Side-chain choices for a nanobody against a cupin domain

This site asks a binder to cover greasy side chains on a helix while also satisfying a neighbouring loop serine, an aspartate and exposed backbone groups. Burying the greasy part generally pays, but burying a polar group without a partner costs energy. The target is a cupin domain-containing protein from the Terrabacteria group. Every structure and binding outcome here is computed, and none is measured.

Target sequence: MEIEREGQPATLGTGHAAVRFSNPTTGGDVMPTIRAEFHRLRAGAVSEPRREVGSSVWQVFAGSGSVSISGIKHLLDRGDLFVVPSWAEYQLTSGDGLDLFRFSDAPIFEALGLYRIEVGR

Starting nanobody: EVQLVESGGGLVQAGESLRLSCAASGSTSGIFFWGWYRQPPGKQREGVAAITWLGTIAYAESVKGRFAISKANAKNTVYLQMNSLRPEDTAVYYCKVYRGGRSYWGQGTQVTVSS

Here is the predicted structure of the unmutated complex.
Amino acid sequence: MEIEREGQPATLGTGHAAVRFSNPTTGGDVMPTIRAEFHRLRAGAVSEPRREVGSSVWQVFAGSGSVSISGIKHLLDRGDLFVVPSWAEYQLTSGDGLDLFRFSDAPIFEALGLYRIEVGR
Amino acid sequence: EVQLVESGGGLVQAGESLRLSCAASGSTSGIFFWGWYRQPPGKQREGVAAITWLGTIAYAESVKGRFAISKANAKNTVYLQMNSLRPEDTAVYYCKVYRGGRSYWGQGTQVTVSS
Repeated sequence: MEIEREGQPATLGTGHAAVRFSNPTTGGDVMPTIRAEFHRLRAGAVSEPRREVGSSVWQVFAGSGSVSISGIKHLLDRGDLFVVPSWAEYQLTSGDGLDLFRFSDAPIFEALGLYRIEVGR
Repeated sequence: EVQLVESGGGLVQAGESLRLSCAASGSTSGIFFWGWYRQPPGKQREGVAAITWLGTIAYAESVKGRFAISKANAKNTVYLQMNSLRPEDTAVYYCKVYRGGRSYWGQGTQVTVSS
């Protein structure tokens, strides 16, 4: 199961890959109300800026770096938790490598037809 | 099992306000979201507003700035404040919650906005 490597080989210049955990019975998100992902940024990588309808909770599994949320930078170390509010722009920057878990309520808004996302700027 | 009762619908004139309520009873712990949907005459049911387990609120574009969803946790009740109502807001409004792998719907409350 995987979201697939969002940092596909041809786009590994970003150094950001992610895997979506799936429900093995349905093939969809782990729950109709929860999306769960694992993200890996290579050393020095900077993710694309992103904002989407739905909030997310992130936990740093390993490594270090920072996240910019609505233009405010927060340093990240192993074990840190942070929240990206709905439609807040965020961007991750890896120090010597950064691994994160992500949980979001995006599936709810997709099912309601209210979901939106913007990537890159 | 969750039972939902909507109330607060009625006939109003354009520009007026209504407040809908959706009261949940039964096994109400573990609700992952509260949503309002509406079904206009002759059309498919559409999402209007929701609050999620993370506290996220979102609205359909057609109602942003006019409608506000809120929740009274102690009362297991969600509200939809509908301001500046228009004839096109005429619909049966439904409350929905998701809990325990299941969706639960209320019976609906009619909102009619006359010009």

Residues are numbered sequentially along each chain, not by an antibody scheme. Each round mutates the template, meaning the best nanobody so far, and is compared with it.

Round 1. Is p.Trp53Phe, in CDR2, a gain-of-affinity mutation? Prediction: no, affinity is about unchanged. Trp53 hydrogen-bonds to the backbone of the target's Thr33 and packs against its Ile34 and Asp105. Phenylalanine loses the bond and the Asp105 contact but keeps Ile34 and adds Ile108, which may compensate. The template keeps tryptophan.

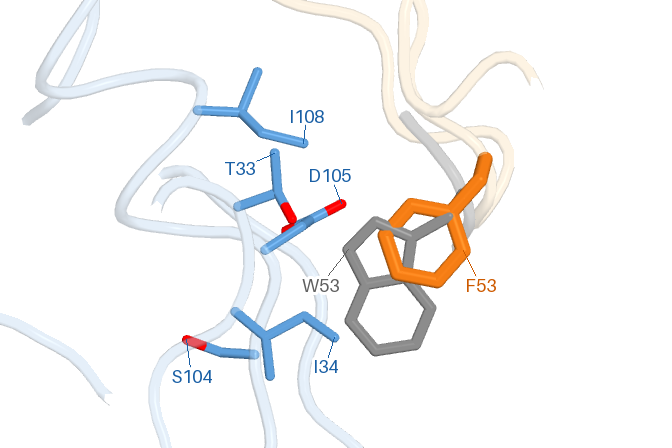
p.Trp53Phe near target Thr33, Ile34 and Ile108, with the old side chain gray, the new one orange and target residues blue. Each close-up shows one of several predicted models, with close polar atoms joined by dashes; the discussion ignores those that don't recur across predictions.

Round 2. Compared with the template, does p.Leu54Ile in CDR2 improve binding? Prediction: no, binding declines. Leu54 rests against the target's Ser55, Ser104 and Asp105, while the variant has no reliable placement. The two side chains are isomers, so branching next to the backbone may be the drawback. Leucine stays.

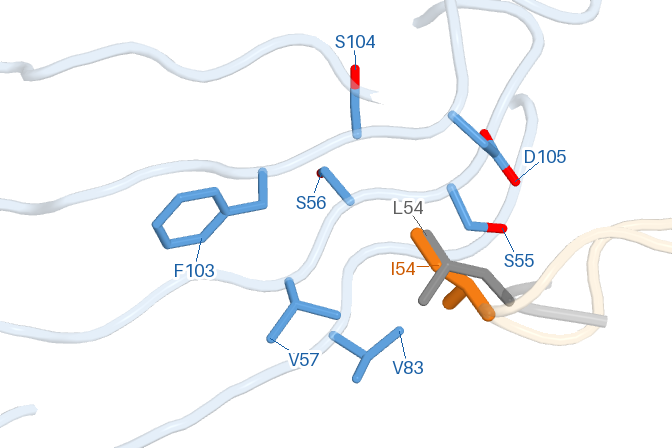
p.Leu54Ile with target Ser55, Ser104 and Asp105.

Round 3. Does p.Ala50Gly in CDR2 make a better binder? Prediction: no, a worse one. Ala50 only grazes the target's Phe109 and Leu112, yet the glycine variant cannot be docked with confidence. Losing the methyl may leave a gap or loosen the backbone. Alanine is retained.

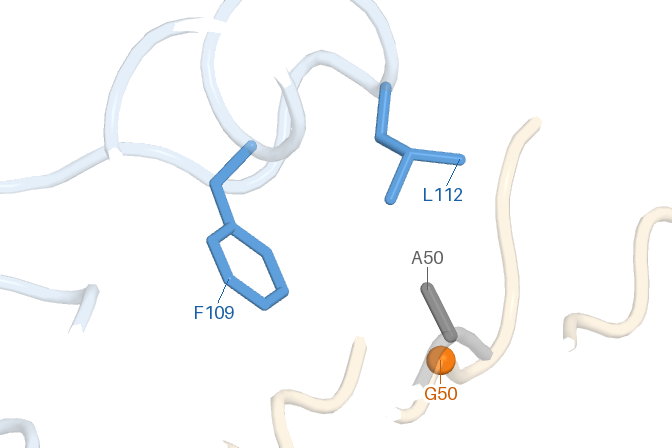
p.Ala50Gly beside target Phe109 and Leu112.

Round 4. Does p.Trp53Ile leave the target bound more firmly? Prediction: no, less firmly. No dependable complex emerges to replace tryptophan's contacts with target Thr33, Ile34 and Asp105. Phenylalanine also lacks a hydrogen-bond donor and is tolerated, so the missing flat ring is the likelier cause. The template is unchanged.

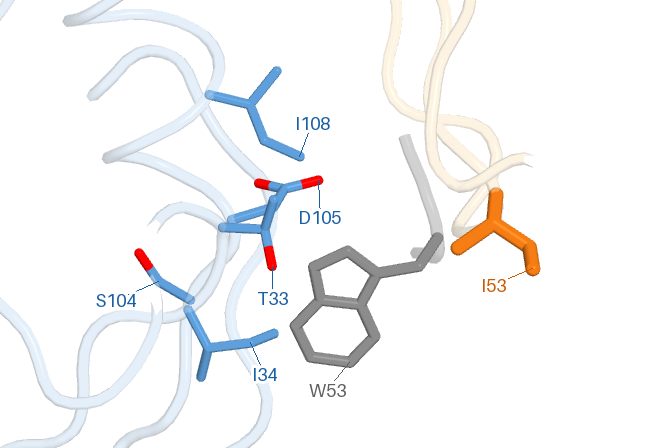
p.Trp53Ile with target Thr33, Ile34 and Asp105.

Round 5. Is binding preserved with p.Thr56Ile in CDR2? Prediction: no, it is reduced. Thr56 hydrogen-bonds to the target's Ser55, through both backbone and side chain, and to Asp105, while touching Gly54 and Phe109. Isoleucine gives no trustworthy pose, probably because it puts extra hydrocarbon where these polar groups meet a hydroxyl. It is discarded.

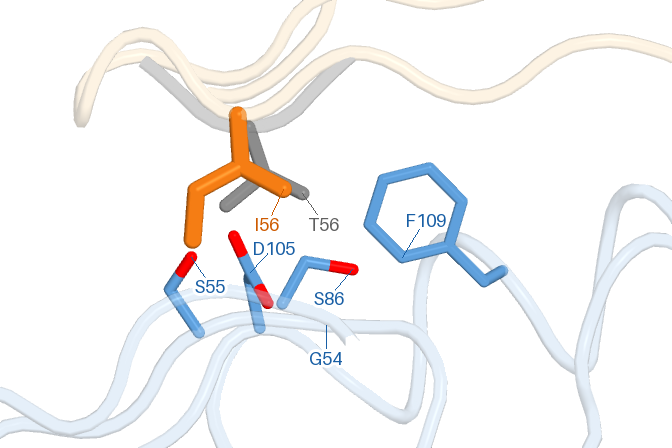
p.Thr56Ile laid onto the earlier design's pose, near target Ser55, Asp105 and Phe109.

Round 6. Do p.Ala58Val and p.Tyr59Glu, both in CDR2, together raise affinity? Prediction: no, they reduce it. Ala58 sits against the target's Phe109, and Tyr59 brushes its Leu114. The variant's position is uncertain, and the added bulk at 58 cannot be separated from the new charge at 59. Neither is kept.

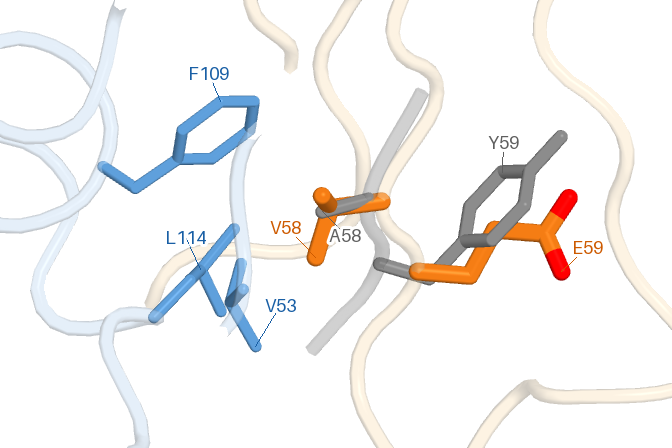
p.Ala58Val and p.Tyr59Glu with target Phe109 and Leu114.

Round 7. Does binding improve with p.Phe33Tyr in CDR1 plus p.Thr56Ser in CDR2? Prediction: yes, greatly. Tyr33 keeps phenylalanine's contact with target Ile108 and also reaches Leu112. Ser56 retains all of threonine's hydrogen bonds and packing with one methyl fewer. Wider helix coverage or an easier fit for the hydroxyl could explain the gain, so neither mutation takes sole credit. Both enter the template.

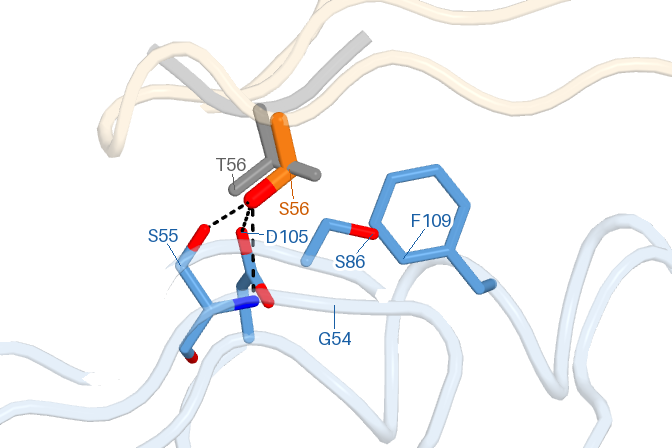
p.Thr56Ser among target Gly54, Ser55, Asp105 and Phe109.

Round 8. Does p.Phe32Leu in CDR1 make a better binder? Prediction: no, a worse one. Phe32 covers the target's Thr33 and Ile34, but leucine reaches only Thr33. The binder's Trp53 also loses its backbone hydrogen bond, although Ala50 gains packing against target Phe109. The smaller side chain seems to support this loop contact less well, and phenylalanine stays.

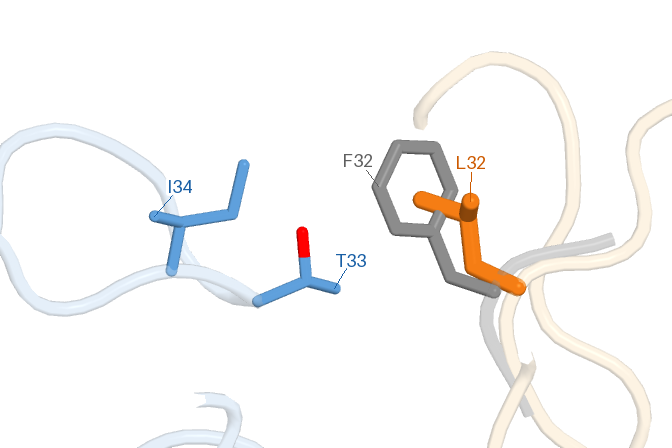
p.Phe32Leu next to target Thr33 and Ile34.

Round 9. Does p.Leu54Thr hold the target more firmly than the template does? Prediction: no, far less firmly. Leucine's packing against target Ser55, Ser104 and Asp105 gives way to an unresolved pose. Threonine is shorter, more polar and branched like isoleucine, and so may fill this spot poorly. Leucine remains.

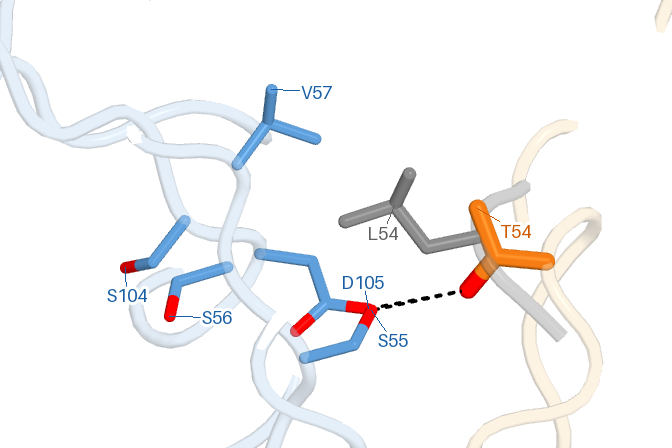
p.Leu54Thr with target Ser55, Ser104 and Asp105.

Round 10. Is binding preserved with p.Phe32Tyr in CDR1 and p.Tyr98Leu in CDR3? Prediction: no, it is sharply reduced. Both original rings lean on the target's Thr33, and Phe32 also on its Ile34. The variant has no credible placement, and either the added hydroxyl or the lost ring could be responsible. Both mutations are dropped.

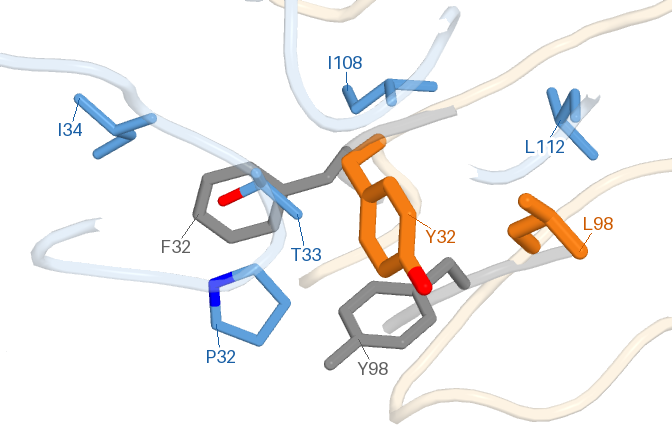
p.Phe32Tyr and p.Tyr98Leu around target Pro32, Thr33 and Ile34.

Round 11. Is p.Tyr33Gln a gain-of-affinity mutation? Prediction: no, affinity falls. Glutamine keeps the contact with target Ile108 but gives up Leu112, while the binder's Tyr98 picks up target Pro32. A flexible amide may suit the helix less than tyrosine does, though the lost contact need not be the cause. The template keeps tyrosine.

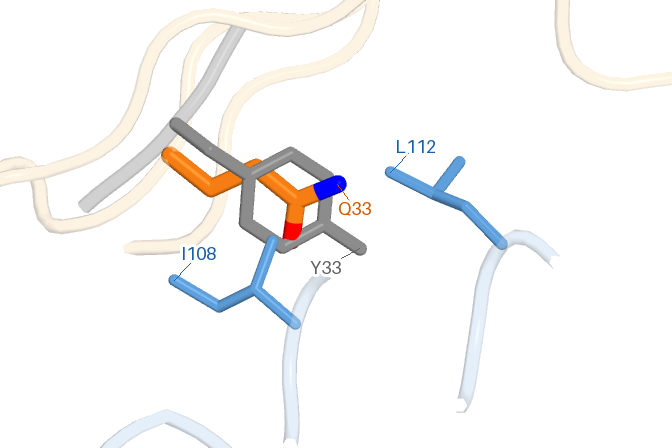
p.Tyr33Gln with target Ile108 and Leu112.

Round 12. Does p.Ala58Val alone improve binding? Prediction: no, binding declines steeply. Ala58 now nestles against the target's Phe109 and Leu114, and valine yields no convincing complex. There seems to be no room for two more methyls, which could also account for round 6, on the earlier template. Alanine stays.

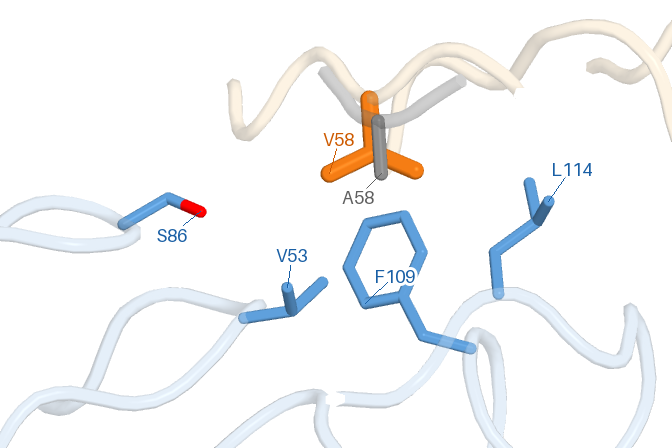
p.Ala58Val beside target Phe109 and Leu114.

Round 13. Does p.Phe32Trp make a better binder? Prediction: yes, it does. The indole keeps phenylalanine's contacts with target Thr33 and Ile34 and extends to Met31. Together with the leucine result, this suggests that a broad ring suits this loop. Trp32 joins the template.

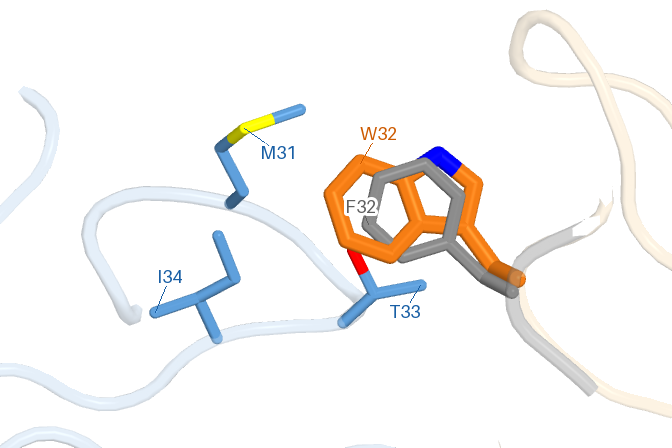
p.Phe32Trp with target Met31, Thr33 and Ile34.

Round 14. Does p.Thr52Asp in CDR2 leave the target bound more firmly? Prediction: no, far less firmly. Thr52 hydrogen-bonds to the target's Asp105 and packs against it, Ile108 and Phe109. Aspartate keeps the packing but replaces the bond with two negative charges close together, a likely source of repulsion. The binder shifts: Trp53 loses its hydrogen bond and target Ile34, and Leu54 leaves target Ser55. Threonine is retained.

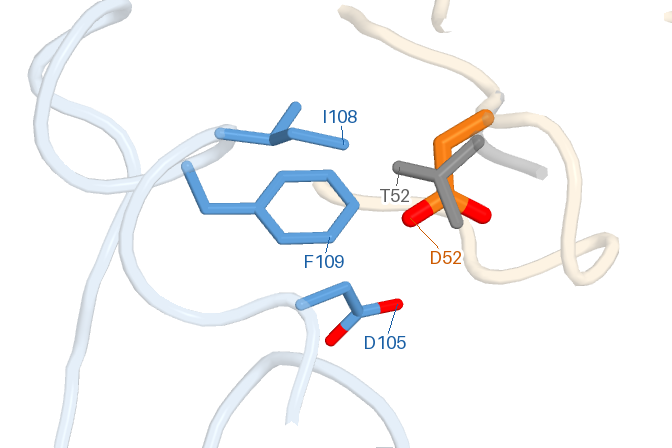
p.Thr52Asp with target Asp105, Ile108 and Phe109.

Round 15. Is binding preserved with p.Tyr33Asp? Prediction: preserved and improved. The binder's Asp33 keeps target Ile108 and trades Leu112 for the target's Thr33. Binder Ala50 gains target Phe109 and Tyr98 gains Pro32, while Trp32 lifts off Thr33 and Ile34. Glutamine also gives up Leu112 yet fares worse than tyrosine, so the contacts do not clearly explain this gain. Asp33 is carried forward.

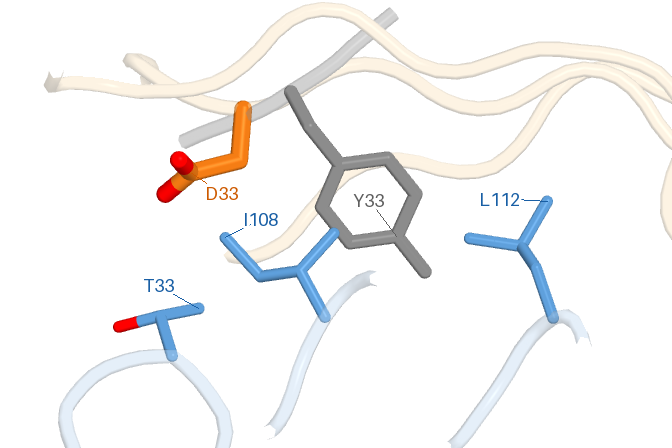
p.Tyr33Asp with target Thr33, Ile108 and Leu112.

Round 16. Do p.Leu54Ile and p.Tyr98Phe together raise affinity? Prediction: no, they reduce it. Ile54 does find a place this time, keeping target Ser55 and Asp105 and exchanging Ser104 for the target's Ser56 and Val57. Phe98 keeps target Thr33 but leaves Pro32 for Ile108 and Ala111, and binder Ala50 loses target Leu112. Round 2 casts suspicion on isoleucine, but phenylalanine's share is unknown. Neither is adopted.

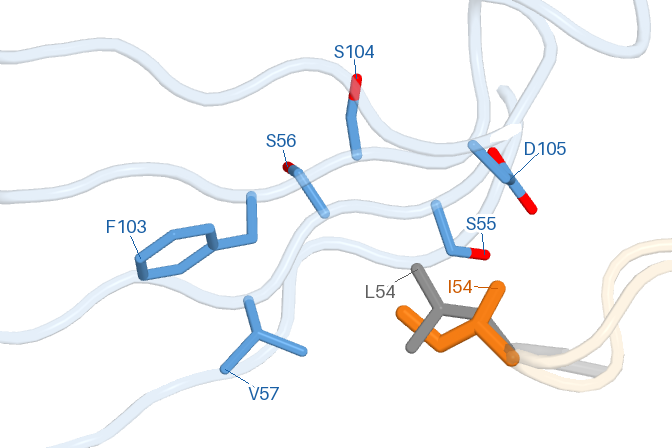
p.Leu54Ile with target Ser55, Ser56, Val57 and Asp105.

Round 17. Does binding improve with p.Asp33Gln plus p.Ser56Asp? Prediction: no, it declines severely. In the template, Asp33 touches target Thr33 and Ile108, and Ser56 hydrogen-bonds to target Ser55 and Asp105. The variant cannot be placed reliably. A carboxylate near Asp105 would probably be repelled, as in round 14, but glutamine also fares poorly in round 11, so either may contribute. The template stands.

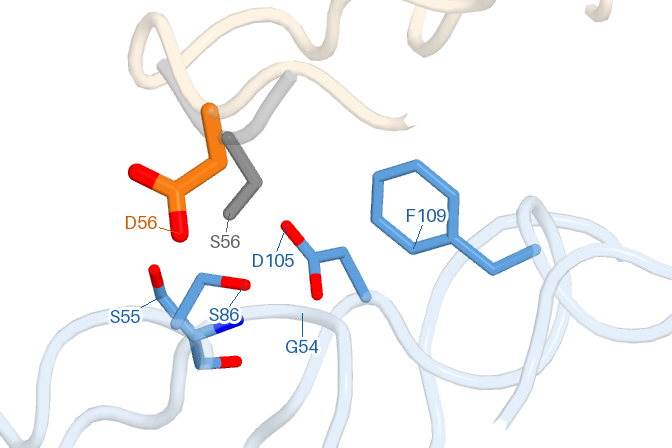
p.Ser56Asp laid onto the earlier design's pose, near target Ser55, Asp105 and Phe109.

The best design is that of round 15, carrying p.Phe32Trp, p.Phe33Asp and p.Thr56Ser relative to the start. It is predicted to bind far better than the starting nanobody, with a confidently modelled interface.

Final sequence: EVQLVESGGGLVQAGESLRLSCAASGSTSGIWDWGWYRQPPGKQREGVAAITWLGSIAYAESVKGRFAISKANAKNTVYLQMNSLRPEDTAVYYCKVYRGGRSYWGQGTQVTVSS

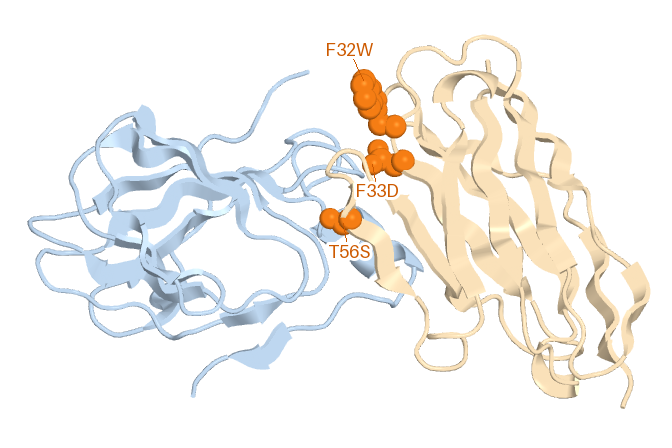
The final complex, with the target pale blue, the binder pale orange and side chains that differ from the start as orange spheres.

What does this target want? The predictions favor an interface centred on CDR2, with small hydroxyl side chains, Thr52 and Ser56, bonding to target Asp105 and, from Ser56, to Ser55. They also favor an aromatic ring at binder position 53, leucine at 54, and alanines at 50 and 58 against target Phe109. Framework Tyr37 and Gly47 add hydrogen bonds to the backbone of target Ala111 and Leu112, and Tyr98 in CDR3 covers target Pro32 and Thr33, though none of these three is mutated on its own. In CDR1, tryptophan at 32 and aspartate at 33 do best, although Trp32's loop contacts partly fade once Asp33 arrives.

The predictions disfavor negative charge facing target Asp105, and isoleucine at binder positions 53 or 56. They also count against branching next to the backbone at 54 or 58, leucine at 32, glutamine at 33 and glycine at 50.